Sequence changes in a minibinder against a Coriobacteriaceae HPr domain-containing protein

The starting design is an 83-residue helical minibinder, modelled with its second, third and fourth helices against an HPr domain-containing protein from Coriobacteriaceae. All structures and effects described here are computed, and none is measured by experiment.

Target sequence, possibly one domain of the protein: MVEFTHVVQGRAGLHARPVAEICSFAGSYDGKITLAFSGQTVSTTDVMGVMGLGARQGDELRFSVEGPDEQSTADRLRAKLESCL

Starting binder sequence: MTYKEYVKEQLKNISSESLKKELREMIKMTFNRPGMSDEEKIDDIEPVIYLFLLAEKNGVSSSEAIKKTKDGSLEGIIEELEN

A model of the two together, with the target as the first chain:
């Protein structure tokens, strides 16, 4: 299991487009990716759950990646988050 | 085209009541985002619309449809819709 955090950079926060990108990334992975914020933890395949977290610029998100190639998957997810969130 | 006009038209393409209910909530969340023009809101919700159209086409939940994406790319959703 690999855990890491990402601080939301964009002024629009966790809005619909990056939610779709994060969820699409997670959907292609043959393992488990979870996202925690503000005392809630959701699967990143739960589009409504991720959107509903309501994170804003400056908020810290905690990701957990568990499964095949989890370190390389976490590295790719972190890079995607830095580009879209 | 206004955001409301765009999403009203897109909702016509979804017959599943459970998908409609979920999509309406996401539409409302985007509508309520401050600081976005109608065109920006349309651009924001568009990938979610594509995902829900994929779910409708395949007769599955949004969670199941998300698993059909290739390499975690939004382009993968679009390709699945076009095939």
């Amino acid at each position: 299991m690999v855990e890491f955090t990402h601080v939301v950079q964009g002024r629009a926060g966790l809005h619909a487009r990056p939610v779709a990108e994060i969820c699409s990334f997670a959907g292609s992975y043959d393992g488990k990716i979870t996202l925690a914020f503000s005392g809630q933890t959701v699967s990143t395949t739960d589009v409504m759950g991720v959107m509903g977290l309501g994170a804003r610029q400056g908020d810290e998100l905690r990701f957990s990646v568990e499964g095949p190639d989890e370190q390389s998957t976490a590295d790719r997810l972190r890079a995607k988050l830095e580009s879209c969130l | 085209m206004t955001y409301k006009e765009y999403v009203k038209e897109q909702l016509k393409n979804i017959s599943s009541e459970s998908l409609k209910k979920e999509l309406r909530e996401m539409i409302k969340m985007t509508f309520n985002r401050p600081g976005m023009s109608d065109e920006e809101k349309i651009d924001d919700i568009e990938p979610v619309i594509y995902l829900f159209l994929l779910a409708e086409k395949n007769g599955v939940s949004s969670s199941e449809a998300i698993k059909k994406t290739k390499d975690g790319s939004l382009e993968g959703i679009i390709e699945e819709l076009e095939n």

Target residues are labelled as such throughout, and all others belong to the binder. On helix 2, Met26 and Met29 cover a hydrophobic patch formed by target Val47, Met48 and Met51. On helix 3, Asp44 hydrogen-bonds to target His15 and the backbone of target Ala16 and Arg17. On helix 4, Ile66 rests against target Cys23, Ser24 and Thr45.

Trial 1. The predicted consequence of p.Leu74Val is stronger binding. Leu74, on helix 5, only grazes target Arg17, whereas valine packs against target Ala20 and Glu21. The shorter, branched side chain may fit this helical surface more readily. The variant becomes the current lead.

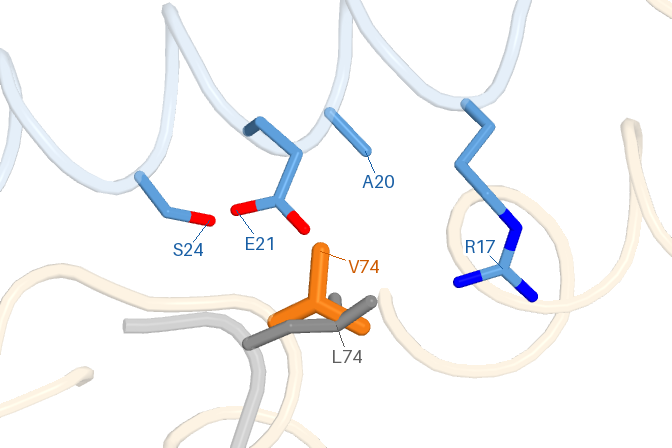
The p.Leu74Val change beside target Arg17, Ala20, Glu21 and Ser24, with the old side chain gray, the new one orange and target residues blue. Only one of the repeated predictions is pictured each time, with dashes for its possible hydrogen bonds; the discussion ignores those that don't recur across predictions.

Trial 2. The expected effect of p.Gly72Lys + p.Val74Phe on affinity is strongly detrimental. Loop residue Gly72 shares a backbone hydrogen bond with target Phe25, which lysine gives up for a marginal contact with target Ser24. Phe74 loses valine's packing against target Ala20 and Glu21. Both replacements may be too bulky, although their effects cannot be separated. Neither is kept.

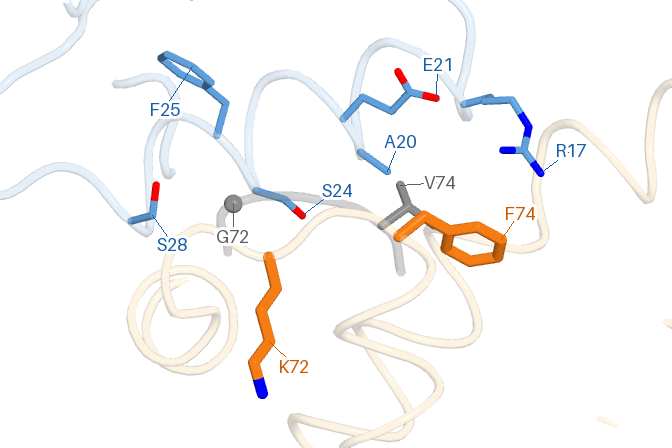
The p.Gly72Lys + p.Val74Phe changes, with target Arg17, Ala20, Glu21, Ser24 and Phe25.

Trial 3. Engagement of the target by the p.Met36Ser + p.Asp44Asn variant is predicted to wane sharply. Serine loses the loop methionine's contact with target His15. Asn44 still bonds to that histidine, but its side chain no longer bonds to the backbone of target Ala16 and Arg17. These residues begin a helix, where exposed amide groups generally favor a carboxylate, so the lost charge plausibly contributes. The current lead stands.

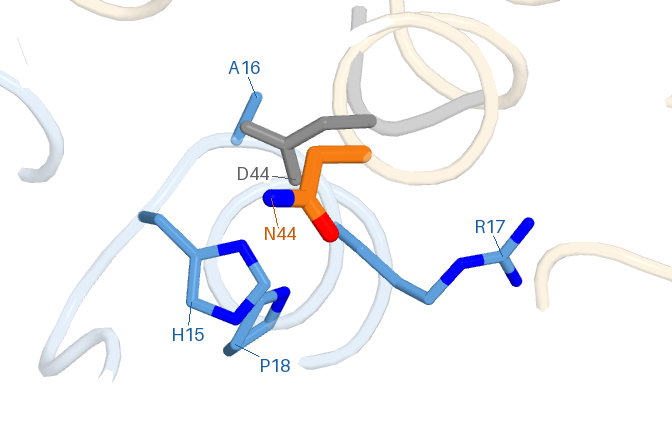
The p.Asp44Asn change, with target His15, Ala16, Arg17 and Pro18.

Trial 4. For p.Glu46Ser, the computed call is no appreciable difference. The salt bridge from helix 3 to target Arg17 gives way to a faint serine contact. The ion pair apparently adds little, perhaps because water competes for both charges. Glu46 stays in the current lead.

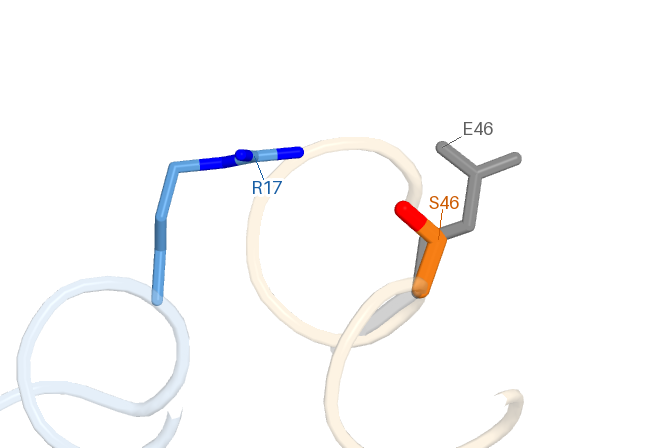
The p.Glu46Ser change beside target Arg17.

Trial 5. With p.Met29Leu + p.Gly72Leu, predicted affinity is greatly diminished versus the current lead. Met29 spans target Met48 and Met51, while leucine reaches only the latter. Leu72 loses the backbone bond to target Phe25 and finds no stable replacement. Leu51 also leaves target Val47, and Val74 leaves target Ala20, suggesting a disturbance beyond the changed sites. Both changes are dropped.

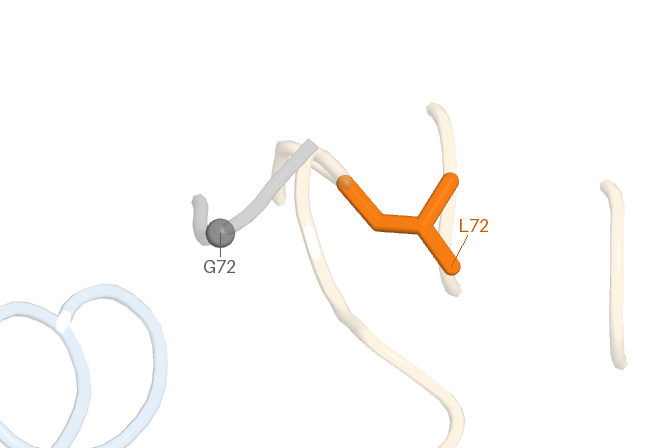
The p.Gly72Leu change, with the old binder laid onto the new pose and no target residue near enough to draw.

Trial 6. The predicted consequence of p.Arg33Tyr + p.Thr69Gln + p.Gly72Val is weaker binding. All three positions lie in loops. Tyrosine stays against target His15 but exchanges arginine's bonds to the backbone of target Ala12 and Leu14 for a bond to that of target Ala16. Gln69 loses threonine's light contacts, and Val72 leans on target Ser24 instead of bonding to target Phe25. No change can be singled out, and none is kept.

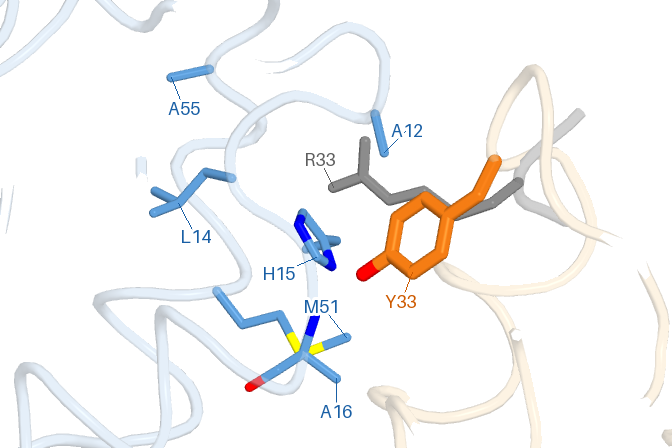
The p.Arg33Tyr change, with target Ala12, Leu14, His15 and Ala16.

Trial 7. The expected effect of p.Arg33Met + p.Gly72Asn on affinity is strongly detrimental. Methionine lies against target Ala12 and His15, but its side chain cannot donate arginine's hydrogen bonds. Asn72 contacts target Phe25 and bonds to target Ser28, yet lacks glycine's backbone bond. The new contacts apparently fail to compensate, and the current lead stands.

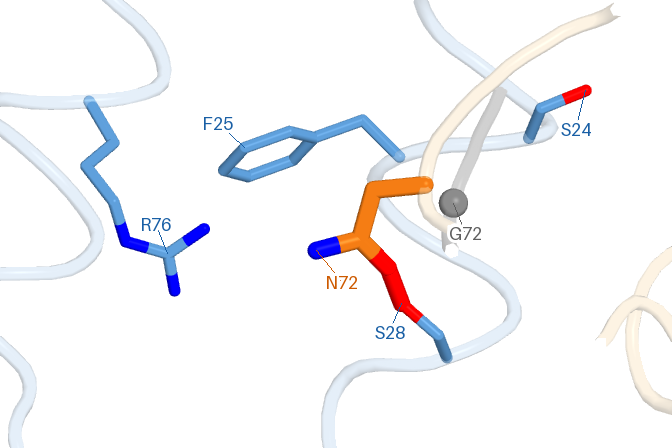
The p.Gly72Asn change, with target Ser24, Phe25, Ser28 and Arg76.

Trial 8. Engagement by the p.Glu25Arg + p.Glu46Asp + p.Ile77Val variant is predicted to wane. Position 25 on helix 2 still touches target Met48 despite its reversed charge, and position 77 on helix 5 still only brushes target Ser24. The shorter Asp46 loses the salt bridge to target Arg17, but trial 4 tolerates that loss. The contacts therefore leave the decline unexplained. The changes are dropped.

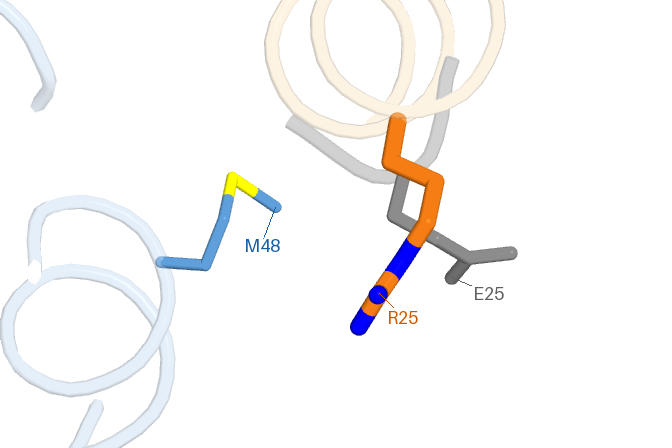
The p.Glu25Arg change beside target Met48.

Trial 9. For p.Met26Ile + p.Pro47Leu, the computed call is better binding. Ile26 keeps only target Met48 from the patch that methionine covers, while Leu47 on helix 3 meets target Arg17 and Ala20 as proline does. Asp44 loses its bonds to target Arg17, but the preceding loop gains contacts: Arg33 with the backbone of target Ala55, Pro34 with target Arg56, and Met36 with target Ala12. Replacing a helical proline may let this region settle differently, though neither change is tested alone. Both enter the current lead.

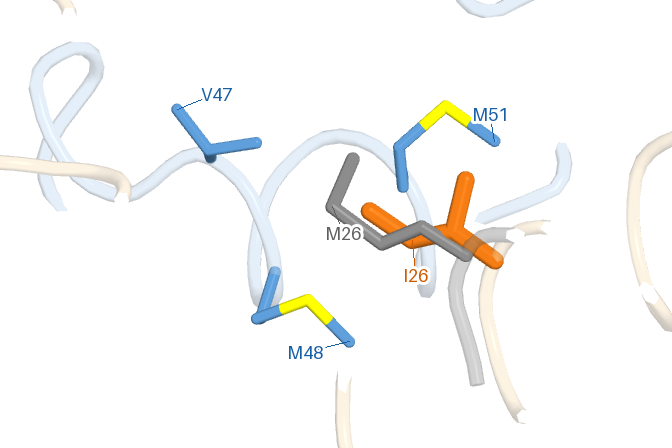
The p.Met26Ile change, with target Val47, Met48 and Met51.

Trial 10. With p.Leu47Pro + p.Ile66Val, predicted affinity is roughly retained from the current lead. As proline returns, Asp44 regains its bonds to target Arg17 and the new loop contacts disappear. Val66 keeps target Cys23 but trades target Ala20, Ser24 and Val47 for target Gly27 and Thr45. Gains and losses may cancel, and the variant is not carried forward.

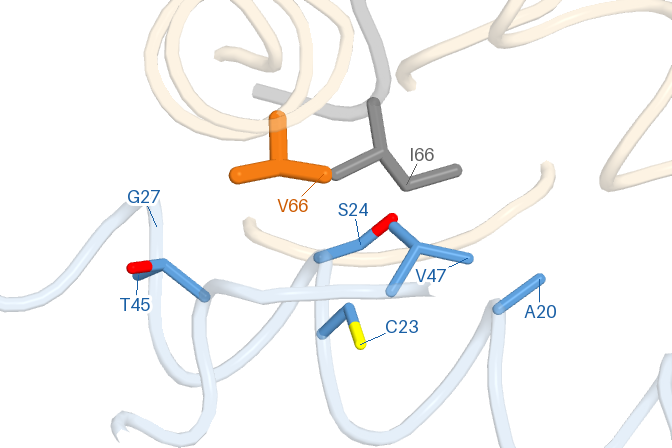
The p.Ile66Val change, with target Ala20, Cys23, Ser24, Gly27, Thr45 and Val47.

Trial 11. The predicted consequence of p.Ser63His + p.Lys70Ser is much weaker binding. Ser63 on helix 4 hydrogen-bonds to the backbone of target Thr45 and Val47, whereas histidine bonds to and rests on only the former. Loop position 70 remains at the fringe of target Ser24. A ring probably fits this stretch of backbone less well than a small hydroxyl, although losing lysine could also matter. Neither change is kept.

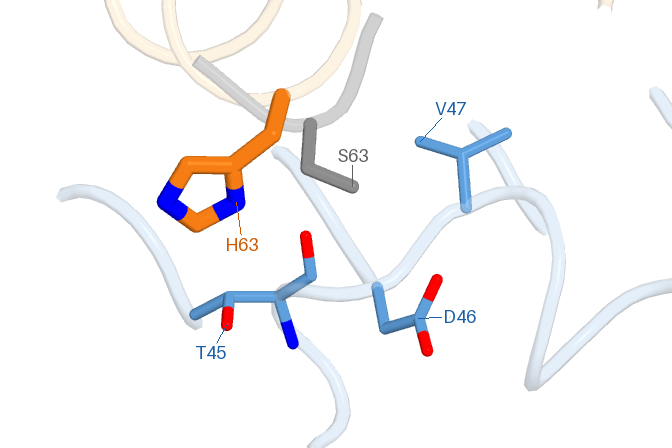
The p.Ser63His change, with target Thr45, Asp46 and Val47.

Trial 12. The expected effect of p.Glu22Leu + p.Met36Ile on affinity is strongly detrimental. On helix 2, Leu22 contacts target Met48 just as glutamate does. Ile36 retains target Ala12 but loses target His15, and Arg33 also ceases to pack against that histidine. A branched side chain may lack the reach that methionine supplies here. The current lead stands.

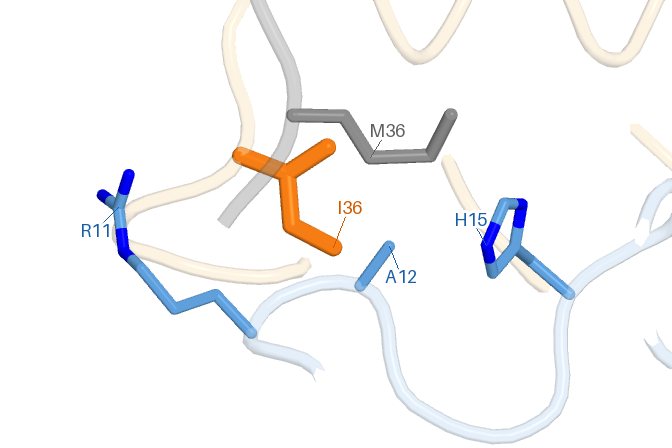
The p.Met36Ile change, with target Arg11, Ala12 and His15.

Trial 13. Engagement by the p.Ile26Val + p.Gly35Tyr + p.Thr69Asp variant is predicted to wane sharply. Val26 adds contact with target Met51, and loop residue Tyr35 settles against target Arg11. However, Asp69 loses threonine's hydrogen bonds to target Ser24, Gly72 loses the bond it now makes to that serine, and Pro34 leaves target Arg56. Disruption of the loops may outweigh the added packing. All three changes are dropped.

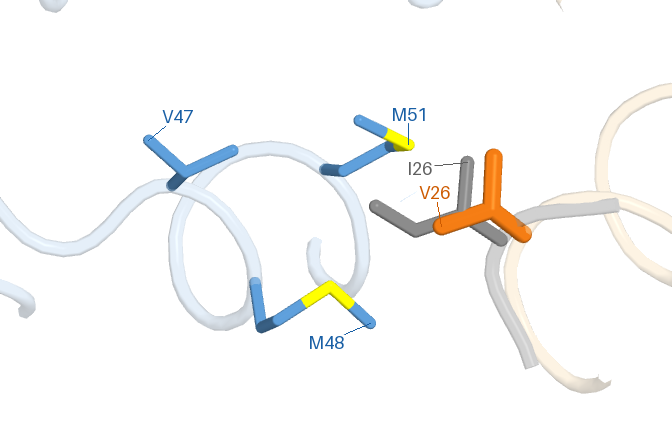
The p.Ile26Val change, with target Val47, Met48 and Met51.

Trial 14. For p.Arg33Ile + p.Leu47Pro, the computed call is no appreciable difference. Isoleucine keeps contact with target His15 but forfeits arginine's bonds to the backbone of target Ala12, Leu14 and Ala55. The binder shifts, with Met29 regaining target Met48 and Asp44 recovering a backbone bond to target Arg17, which may offset the loss. The current lead is unchanged.

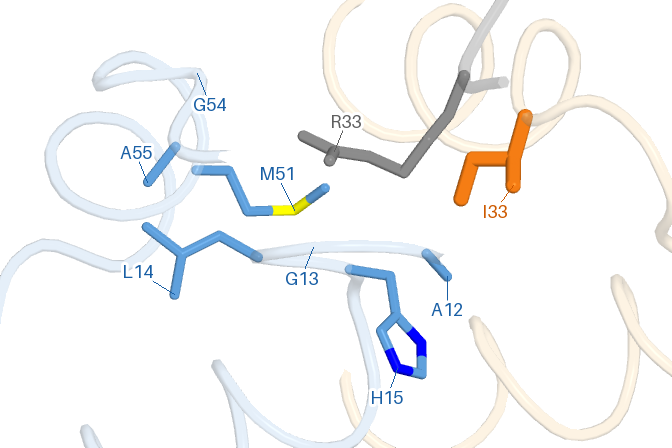
The p.Arg33Ile change, with target Ala12, Leu14, His15 and Ala55.

Trial 15. With p.Arg33Tyr, predicted affinity is greatly diminished versus the current lead. Tyrosine lies against target Leu14 and His15 and bonds to the backbone of target Leu14 and Met51, but arginine's bonds to target Ala12 and Ala55 are gone. Because the isoleucine variant tolerates their absence, albeit alongside Pro47, the rigid ring itself may fit poorly. Arg33 is kept.

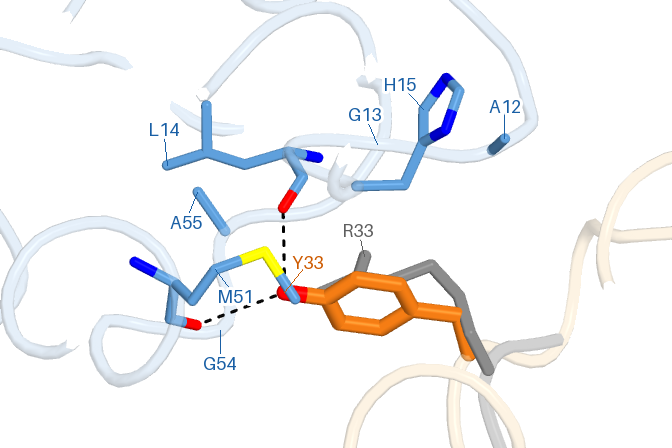
The p.Arg33Tyr change, with target Ala12, Leu14, His15, Met51 and Ala55.

Trial 16. The predicted consequence of p.Gly72Ile is much weaker binding. Isoleucine presses against target Ala20 and Ser24, but glycine's backbone bond to that serine is lost, as is a bond from Thr69. This isolated change suggests that the loop needs glycine's small size or backbone freedom, consistent with every earlier variant at this position. Gly72 is kept.

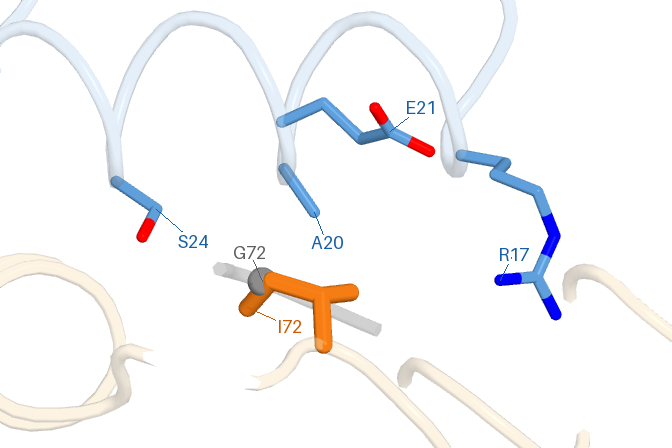
The p.Gly72Ile change, with target Arg17, Ala20, Glu21 and Ser24.

Trial 17. The expected effect of p.Met29Ser on affinity is detrimental. Methionine reaches from helix 2 to target Met51, whereas serine makes no lasting contact and is probably too short and polar for this patch. Arg33 also loses its bond to target Ala55. Met29 is kept.

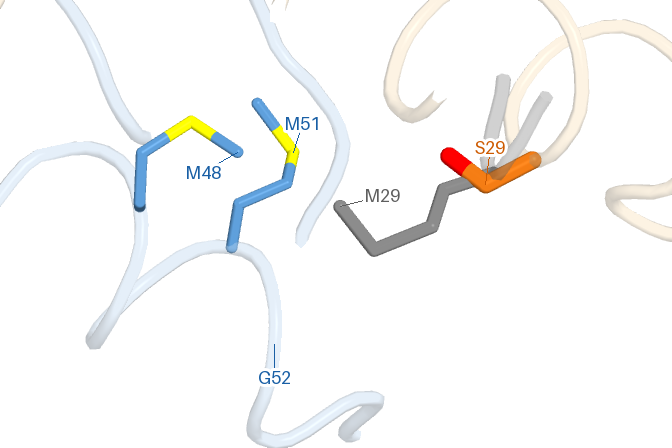
The p.Met29Ser change, with target Met48, Met51 and Gly52.

Trial 18. Engagement by the p.Ile26Met + p.Ile66Val + p.Val74Leu variant is predicted to intensify. Met26 again spans target Val47, Met48 and Met51, while Val66 preserves isoleucine's contacts with target Ala20, Cys23, Ser24 and Val47. Val74 by now only skims target Arg17, so leucine's lack of contact probably costs little. Fuller coverage of the hydrophobic patch is a plausible reason for the gain, though no change is isolated. The variant becomes the current lead.

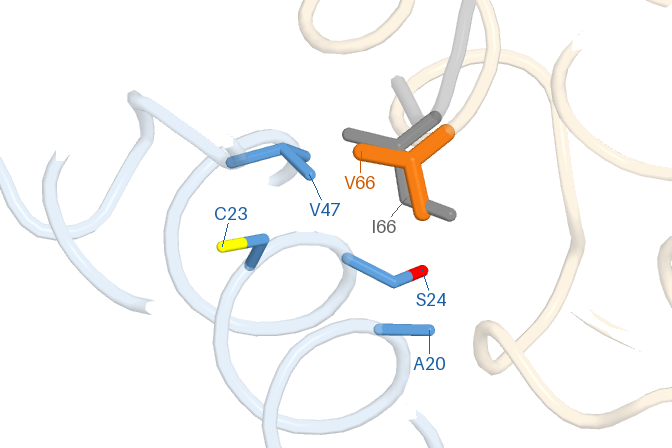
The p.Ile66Val change, with target Ala20, Cys23, Ser24 and Val47.

This variant is the best design overall and is predicted to bind far better than the start. With positions 26 and 74 restored, it differs from the start only by p.Pro47Leu + p.Ile66Val. Its interface is modelled with confidence and also includes a salt bridge from Glu40 to target Arg11.

Final binder sequence: MTYKEYVKEQLKNISSESLKKELREMIKMTFNRPGMSDEEKIDDIELVIYLFLLAEKNGVSSSEAVKKTKDGSLEGIIEELEN

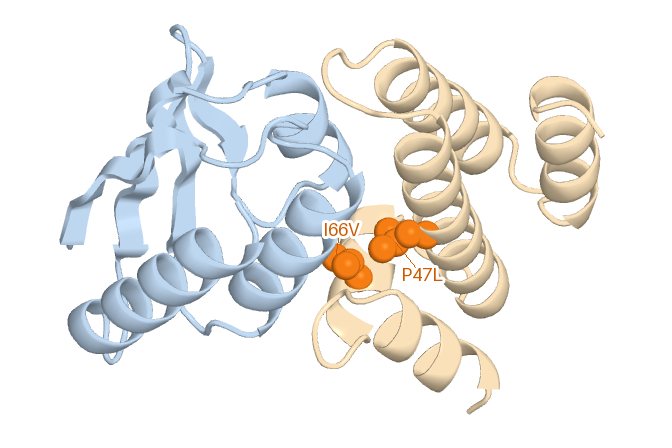
The whole final complex, with the target pale blue, the binder pale orange and side chains that differ from the start as orange spheres.

Against this target, the predictions favor long, flexible hydrophobic side chains at binder positions 26 and 29, covering target Val47, Met48 and Met51. Around target His15 they favor Met36, a carboxylate at position 44 and Arg33, although isoleucine can replace the arginine alongside Pro47. They also favor a small hydroxyl at position 63 for the backbone of target Thr45 and Val47, and Thr69 and Gly72 for hydrogen bonds to target Ser24. Leu47 and a branched aliphatic residue at position 66 complete the packing, while the Glu46 salt bridge appears dispensable. Many of these preferences rest on combined changes. The clearest things to avoid, each tested alone, are tyrosine at position 33, a bulky replacement for Gly72, and a short polar residue at position 29.